# Side-chain replacements in a minibinder for phosphoglycerate mutase

The target is a bacterial phosphoglycerate mutase.

Target sequence: MANENSTSQKNNPAEKQDEKSTILVLVRHGNTATTGKVLPGRARGLDLSDDGKAQAEEVADRISTIENIAAIYASPLERAQQTAAPLGKRLNLEIRTSDLLYECDFGDWTGQELKELYKLPGWNQVQRSPSLFRFPNGESFVEMAERMSKFVELVQKSHRGQVVVAFSHADPIKTLLCSALGMHLDMFQRLVIATCSVSAISFASGGTLVLGSNWQKDFSIKAP

Starting binder sequence: MKELLERIRQMIEQATNAKEMFEAGDELRDAAEASGGEPEYEAVIRELLRLYLREIGLYVGIG

Modelled complex:
Amino acid sequence: MANENSTSQKNNPAEKQDEKSTILVLVRHGNTATTGKVLPGRARGLDLSDDGKAQAEEVADRISTIENIAAIYASPLERAQQTAAPLGKRLNLEIRTSDLLYECDFGDWTGQELKELYKLPGWNQVQRSPSLFRFPNGESFVEMAERMSKFVELVQKSHRGQVVVAFSHADPIKTLLCSALGMHLDMFQRLVIATCSVSAISFASGGTLVLGSNWQKDFSIKAP
Amino acid sequence: MKELLERIRQMIEQATNAKEMFEAGDELRDAAEASGGEPEYEAVIRELLRLYLREIGLYVGIG
Repeated sequence: MANENSTSQKNNPAEKQDEKSTILVLVRHGNTATTGKVLPGRARGLDLSDDGKAQAEEVADRISTIENIAAIYASPLERAQQTAAPLGKRLNLEIRTSDLLYECDFGDWTGQELKELYKLPGWNQVQRSPSLFRFPNGESFVEMAERMSKFVELVQKSHRGQVVVAFSHADPIKTLLCSALGMHLDMFQRLVIATCSVSAISFASGGTLVLGSNWQKDFSIKAP
Repeated sequence: MKELLERIRQMIEQATNAKEMFEAGDELRDAAEASGGEPEYEAVIRELLRLYLREIGLYVGIG
């Protein structure tokens, strides 16, 4: 048997390490008829409103300016799939469904109106100490954060040095940004993620960077 | 309708608690339904909905 040629020139991996980052672009789905009124969780049949469909077309235009997007992932829920579809068409990329991108399972709170949920004793715990809270018959916020971390692992393993777009929901996106910033999970509600906003995280050997959060078409802050 | 939408904007901007914000949200959704999708009001209603959703985030940290 001939042996491998022993004249190979050894490269120092640290000196030749790929400095290209992996970029995860996060998009919250567009408006539905119940956005801002109901805690929808994993309820099915909640489609984008007409405004939500317009948002999806607009965000697809903004994101398609990014060169060489390698993949599009979306939560299984209709509103996320519908928000992703315009970008998929523009880029000629399939939408890859991932259960890791689901909205939080709000359990017994699912489908209930926010103005009724606000009155529950558990509401205050969700606001003050979400890391200690589990929705009855649903998820804990810790469990949601864990599966979002697994999604990052999938992206880093399968898409090293690439740009990937993932369509998900407000709470999962907030918890992922929270983790990337080193914020305690109890603080995740300090982040604002509007429907069809764009956030981005860069993962590199030199560290993780939140490139931005809650990018919207138009900048607007109104004075109090 | 125009006066109604301006009052709703003031409700959103002046709300000091979650209850007042939810009331503004209900009024906005009722106004949107009553407008019947008329183009004259569609842009303003869309703007108010987005303002409401941003502001409600000050009182509601989930969903």

All structures and effects described here come from computation, and none was measured in an experiment.

## 1. Val60 and Gly63

The starting design is the first parent. What happens when its C-terminal loop changes Val60 to Leu and Gly63 to Gln?

The candidate ranks lower, and the parent stays. The binder's Val60 rests against target Leu114 and Trp123, while the backbone of its Gly63 hydrogen-bonds to target Arg28 and Asp171. The candidate cannot be placed reliably on the target, so crowding by the larger side chains is only an inference.

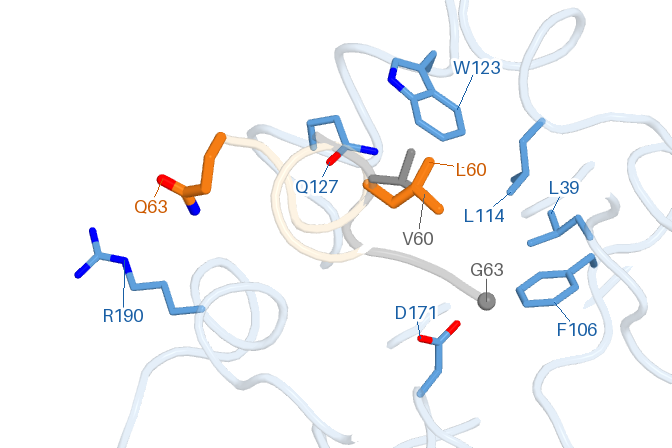
Val60 to Leu and Gly63 to Gln overlaid on the parent's pose, with old side chains gray, new ones orange, and target residues including Leu114, Trp123 and Asp171 blue. Each close-up shows one of several predicted models, with close polar atoms joined by dashes; the discussion ignores those that don't recur across predictions.

## 2. Arg50 and Gly61

How does the binder fare with Arg50 to Thr in helix 3 and Gly61 to Ser in the terminal loop?

It is predicted to bind far worse, and neither replacement is kept. Threonine cannot reproduce the salt bridge from binder Arg50 to target Asp51. Binder Gly61 skims target residues including Asp171, Lys174 and Gln189, where even serine may lack room. With no dependable model of the new complex, either could be responsible.

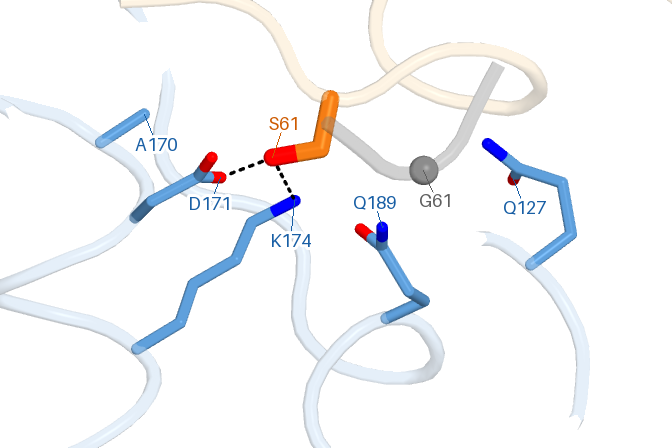
Gly61 to Ser beside target Gln127, Asp171, Lys174 and Gln189.

## 3. Phe22 and Arg54

What follows from changing Phe22 to Tyr in helix 2 and Arg54 to Met in helix 3?

Predicted affinity decreases sharply, so the parent stands. Binder Phe22 nestles among target Leu114, Lys115 and Tyr118, and binder Arg54 grazes target Gln216 and Ser220. Burying a hydroxyl or removing a charge could be costly, but the candidate's position is too uncertain to tell.

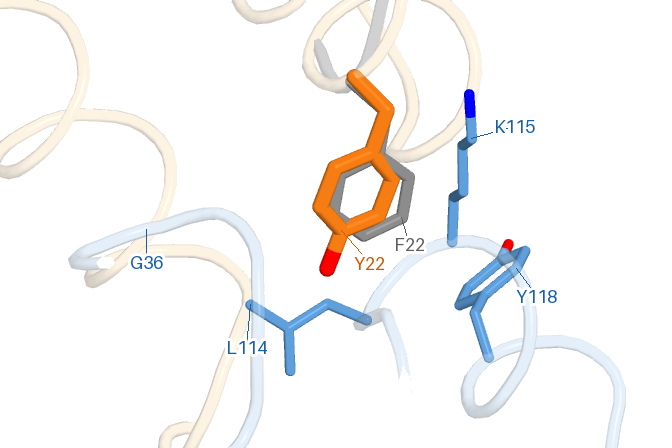
Phe22 to Tyr overlaid on the parent's pose, with target Leu114, Lys115 and Tyr118.

## 4. Leu49 and Arg54

Where does a candidate with Leu49 to Arg and Arg54 to Pro, both in helix 3, rank?

It ranks far lower and is set aside. Binder Leu49 has no consistent target contact and Arg54 only marginal ones, so lost contacts explain little. No reliable complex emerges. Proline lacks the amide hydrogen that helical bonding needs and may distort helix 3.

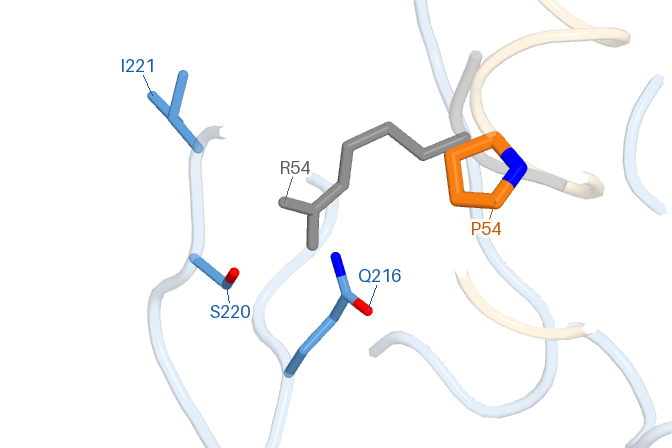
Arg54 to Pro near target Gln216, Ser220 and Ile221.

## 5. Arg29 and Ile62

What is the effect of two new aromatic rings, Arg29 to Phe in helix 2 and Ile62 to Tyr in the terminal loop?

The modelled interaction gets much weaker, and both are dropped. Binder Arg29 lies against target Lys37, while binder Ile62 fits among the hydrophobic target residues Leu39, Trp123, Val126 and Phe141. Tyrosine may be too long and polar for that pocket, though the new contacts cannot be established.

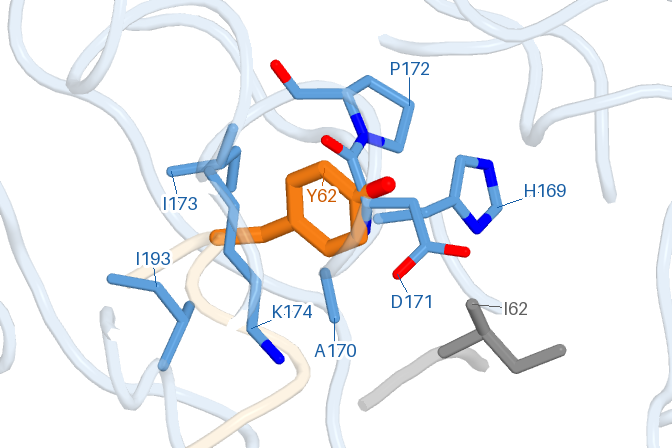
Ile62 to Tyr superimposed on the parent's pose, near target His169, Asp171, Lys174 and Ile193.

## 6. Ala18 and Arg50

How does Ala18 to Trp in helix 2 perform alongside Arg50 to Thr?

The pair ranks far below the parent, which is retained. Binder Ala18 meets target Tyr118, where an indole ring might not fit, and threonine again removes the charge that pairs with target Asp51. The binding geometry is unresolved, and the two effects cannot be separated.

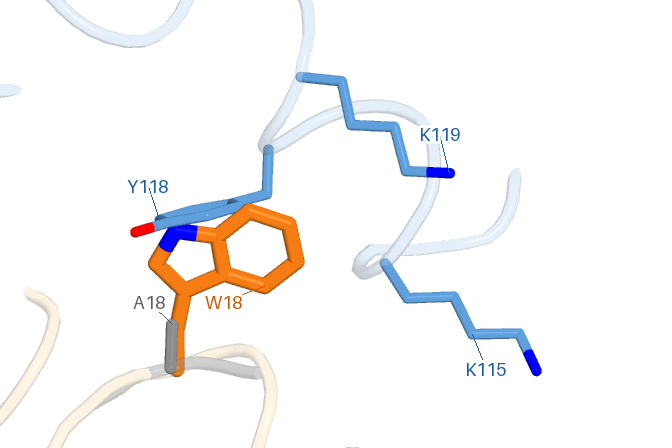
Ala18 to Trp overlaid on the parent's pose, with target Lys115, Tyr118 and Lys119.

## 7. Asp26 and Ile62

Which way does predicted affinity move with Asp26 to Arg in helix 2 and Ile62 to Val in the terminal loop?

It decreases greatly, leaving the parent in place. Binder Asp26 forms a salt bridge with target Lys115, which arginine would be expected to repel. Valine, one carbon smaller than isoleucine, may underfill the pocket at target Trp123 and Val126. Both explanations rest on the parent's structure, since the candidate's is uncertain.

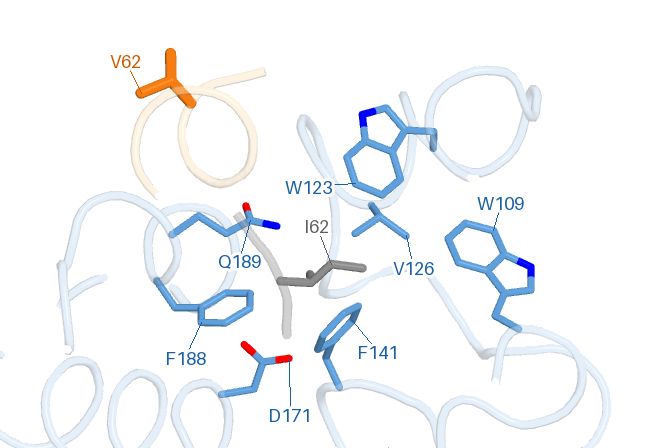
Ile62 to Val set on the parent's pose, among target Trp109, Trp123, Val126 and Phe141.

## 8. Glu13 and Arg50

What comes of Glu13 to Ser in helix 1 with Arg50 to Leu in helix 3?

This candidate is predicted to bind worse and is not kept. Binder Glu13 only brushes target Lys222, whereas leucine at binder position 50, like threonine, gives up the salt bridge to target Asp51. That loss is the likelier cause, although no trustworthy complex confirms it.

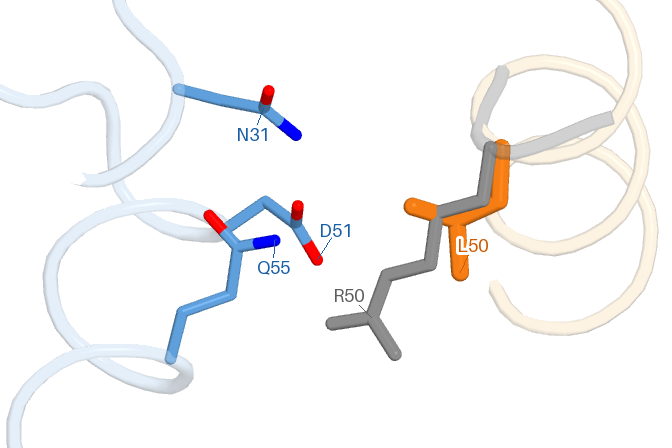
Arg50 to Leu facing target Asn31, Asp51 and Gln55.

## 9. Phe22 and Arg46

Suppose the binder changes Phe22 to Asn in helix 2 and Arg46 to Phe in helix 3. How does it compare?

It ranks much lower, so the parent continues. Small, polar asparagine probably cannot cover target Leu114, Lys115 and Tyr118 as the ring does. Phenylalanine, in turn, cannot keep the salt bridge from binder Arg46 to target Asp51. Where the candidate would sit is unclear.

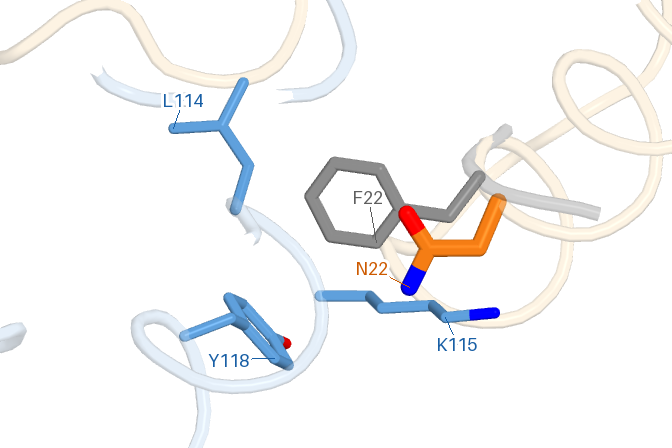
Phe22 to Asn superimposed on the parent's pose, beside target Leu114, Lys115 and Tyr118.

## 10. Arg9 and Phe22

What do Arg9 to Glu in helix 1 and Phe22 to Gln in helix 2 do together?

They make the modelled interaction far weaker and are discarded. No well-defined complex results, but binder Arg9 has no regular partner on the target, so suspicion falls on losing the ring against target Leu114 and Tyr118. Tyrosine, asparagine and glutamine all add polarity at binder position 22, though each comes with a second replacement.

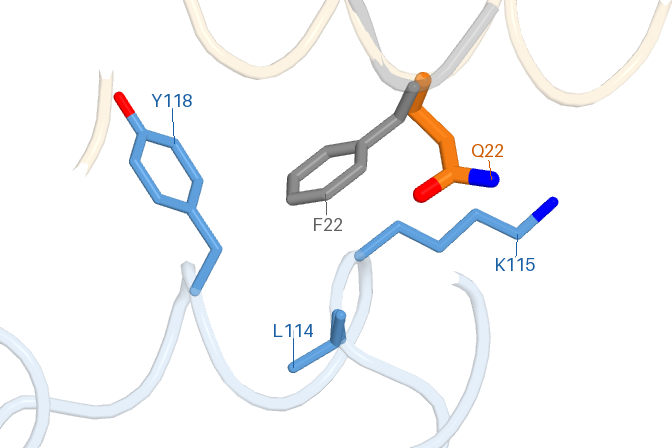
Phe22 to Gln overlaid on the parent's pose, with target Leu114, Lys115 and Tyr118.

## 11. Leu49 and Arg54

How does the binder respond to two acids in helix 3, Leu49 to Asp and Arg54 to Glu?

Predicted affinity decreases steeply, and the parent is unchanged. The old contacts are too sparse to explain this, and the new ones cannot be modelled reliably. Binder Arg54, near target Gln216 and Ser220, has now been replaced in three poorly ranked candidates, which suggests it matters more than its light contacts imply.

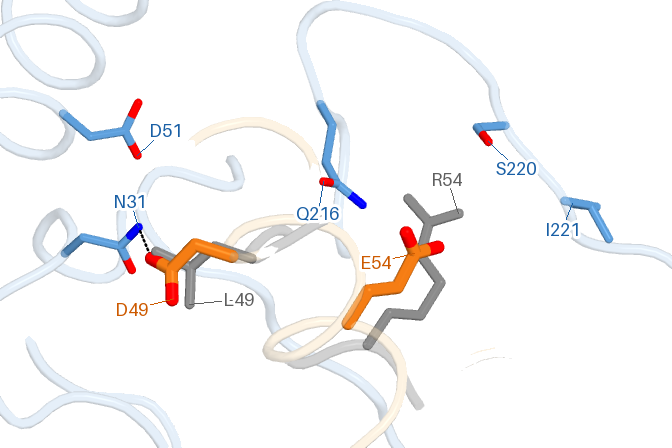
Leu49 to Asp and Arg54 to Glu, with target Asn31, Asp51, Gln216 and Ser220.

## 12. Leu53 and Gly57

What happens with two new charges in helix 3, Leu53 to Lys and Gly57 to Glu?

The candidate ranks higher and becomes the parent. Binder Lys53 keeps leucine's contact with target Thr35, reaches target Asn31 and hydrogen-bonds to the backbone of target Thr32. Where glycine had no lasting contact, binder Glu57 forms a salt bridge with target Arg28. Both plausibly help by matching polar groups on the target.

Elsewhere, the backbones of binder Ala15 and Gly61 gain hydrogen bonds to target Lys222 and Gln189, respectively. Binder Ile56 meets target Gly36, while binder Ile62 loses touch with target Phe141.

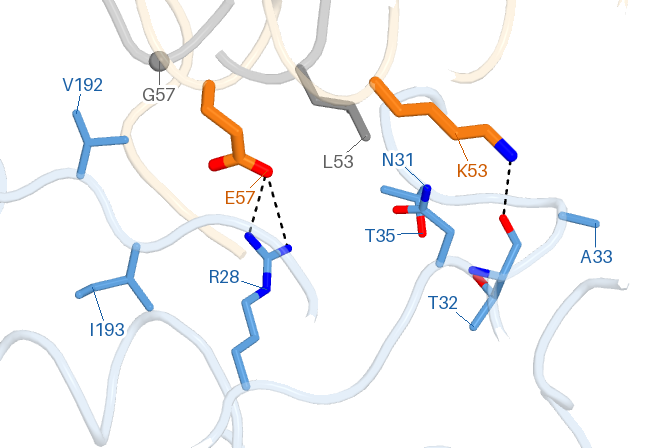
Leu53 to Lys and Gly57 to Glu, with target Arg28, Asn31, Thr32 and Thr35.

## 13. Glu13 and Arg29

Against this parent, how do Glu13 to Arg in helix 1 and Arg29 to Trp in helix 2 fare?

The modelled interaction gets stronger, and both are carried forward. Binder Arg29 puts a positive charge next to target Lys37, and tryptophan keeps the contact while presumably relieving the repulsion. Binder position 13 makes a backbone hydrogen bond to target Lys222 with either side chain, so tryptophan is the likelier contributor, though it is not tested alone. Binder Ile62 also gains contact with target Trp109, and binder Ile56 leaves target Gly36.

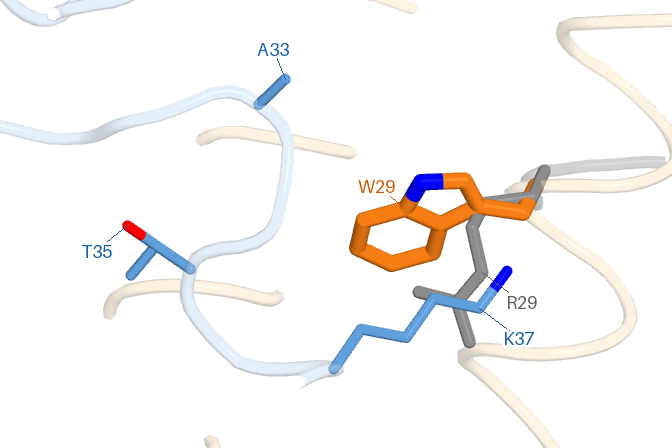
Arg29 to Trp beside target Ala33, Thr35 and Lys37.

## 14. Gln14 and Arg46

What is the result of Gln14 to Ala in helix 1 and Arg46 to Lys in helix 3?

Predicted affinity is about the same, and the parent stays. Binder position 14 only grazes target Lys222 before and after. Binder Arg46 no longer pairs steadily with target Asp51 in this parent, and lysine finds no partner either, so both positions appear peripheral.

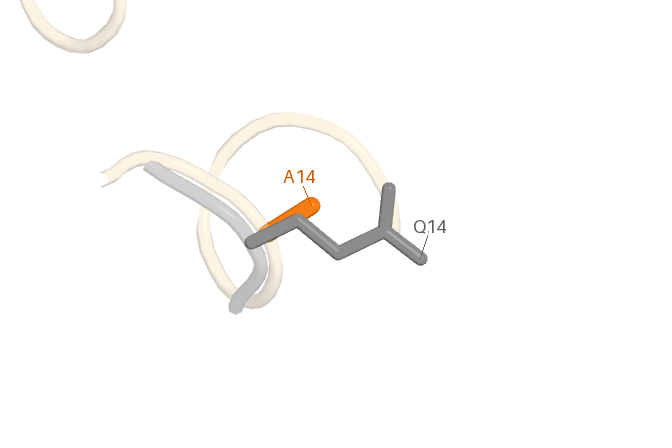
Gln14 to Ala, with no target residue near enough to be drawn.

## 15. Ile12 and Ala15

Where does the binder rank with Ile12 to Tyr in helix 1 and Ala15 to Tyr in the following loop?

It ranks far lower, and neither tyrosine is kept. Both original residues hydrogen-bond to target Lys222 through their backbones, which tyrosine could also do in principle. The bulky rings may instead disturb the local fold, but the complex is too uncertain to show this.

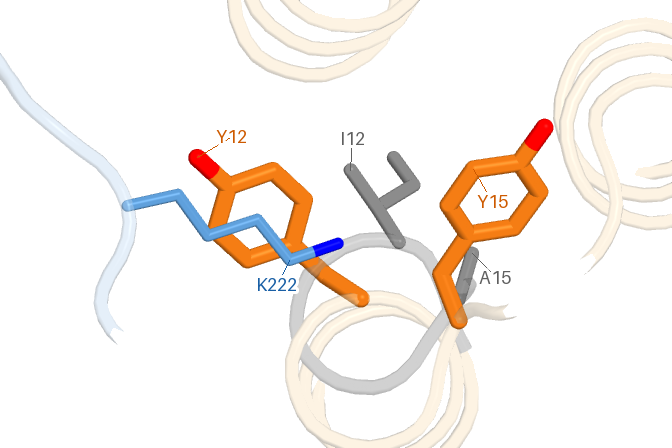
Ile12 to Tyr and Ala15 to Tyr overlaid on the parent's pose, near target Lys222.

## 16. Ile12 and Glu57

How do Ile12 to Met in helix 1 and Glu57 to Val in helix 3 affect the modelled interaction?

It gets weaker, so the parent is retained. Binder Met12 preserves the backbone hydrogen bond to target Lys222, but binder Val57 makes only glancing contact with target Arg28 and Val192. The missing salt bridge to that arginine is the most direct explanation. Binder Ile62 also trades contacts with target Phe106 and Phe135 for one with target Phe141.

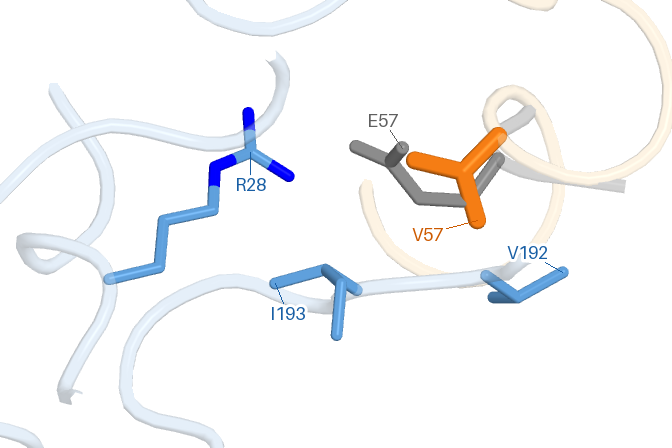
Glu57 to Val near target Arg28, Val192 and Ile193.

## 17. Arg54 and Glu57

What if helix 3 changes Arg54 to Ser and Glu57 to Arg?

The candidate is predicted to bind far worse and is dropped. In the parent, Arg54 hydrogen-bonds to target Gln216 and the backbone of target Asp218, and serine keeps neither bond. Binder Arg57 confronts target Arg28 with a like charge, probably turning attraction into repulsion. The binder also shifts, so that its Phe22, Asp26 and Tyr52 lose contacts with target Tyr118, Lys115 and Gly36, respectively.

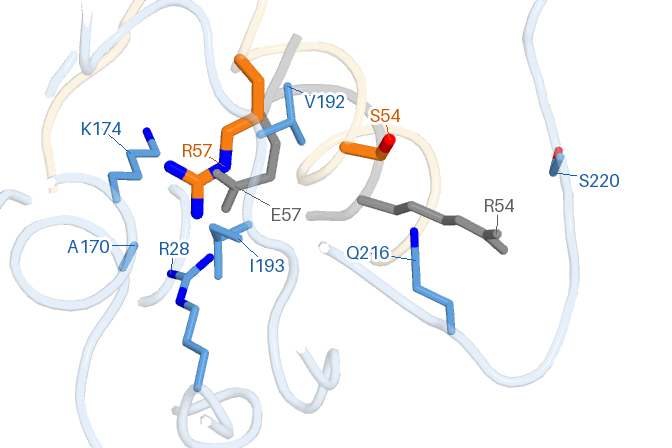
Arg54 to Ser and Glu57 to Arg, with target Arg28, Val192, Gln216 and Ser220.

## 18. Arg13 and Leu49

What follows from Arg13 to Lys in helix 1 with Leu49 to Asp in helix 3?

Predicted affinity increases, and both replacements are kept. The local contacts do not explain why: binder Lys13 loses the backbone hydrogen bond to target Lys222, and binder Asp49 only brushes target Lys37, although their charges are complementary.

Elsewhere, binder Arg50 settles against target Asp51, and binder Ile62 exchanges target Phe106 for Phe141. The backbone of binder Gly61 switches its hydrogen bond from target Gln189 to Lys174, while binder Arg54 loses its bond to target Gln216. Because Asp49 is tolerated in this binder, Arg54 to Glu looks the likelier liability in candidate 11, though the parents differ.

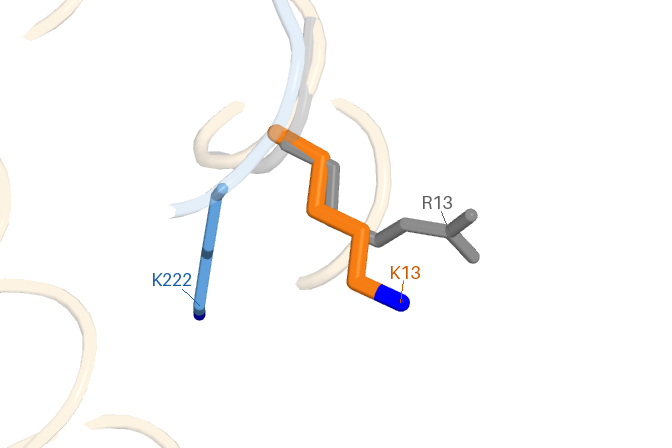
Arg13 to Lys near target Lys222.

## What the predictions favor

Candidate 18 is the best design overall. It ranks far higher than the start and has a confidently predicted interface. Its net replacements are Glu13 to Lys, Arg29 to Trp, Leu49 to Asp, Leu53 to Lys and Gly57 to Glu.

Final binder sequence: MKELLERIRQMIKQATNAKEMFEAGDELWDAAEASGGEPEYEAVIRELDRLYKREIELYVGIG

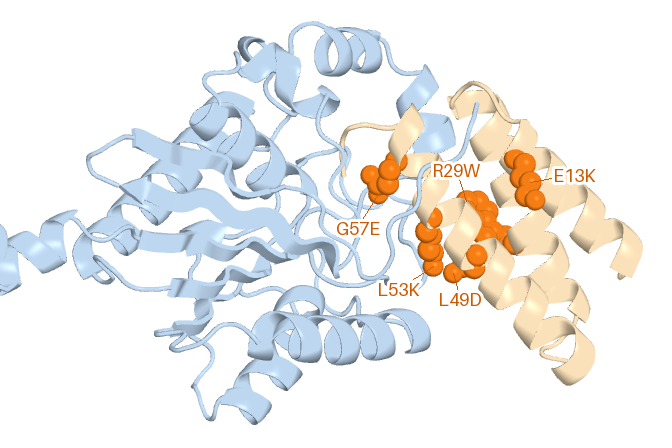
The whole final complex, with the target pale blue, the binder pale orange and the side chains that differ from the start as orange spheres.

In helix 2, the predictions favor a small Ala18 against target Tyr118, a nonpolar Phe22 ring among target Leu114, Lys115 and Tyr118, and an acidic Asp26 paired with target Lys115. Beside target Lys37, an uncharged Trp29 appears preferable to arginine.

In helix 3, they favor complementary charges, with binder Arg50 opposite target Asp51 and binder Glu57 opposite target Arg28. The binder's Tyr52 and Lys53 offer long hydrogen-bonding side chains to the target backbone at Gly36 and Thr32.

In the terminal loop, they favor aliphatic Val60 and Ile62 against the hydrophobic surface around target Trp123. The binder's Gly61 and Gly63 bring its backbone within hydrogen-bonding reach of target Lys174, Arg28 and Asp171.

Since all replacements come in pairs, the cautions for single positions are inferences. The predictions argue against positive charges at binder positions 26 and 57, polar groups at 22, the loss of Arg50 or Arg54, proline within helix 3, and large rings at 12, 15 or 18, as well as added bulk in the terminal loop.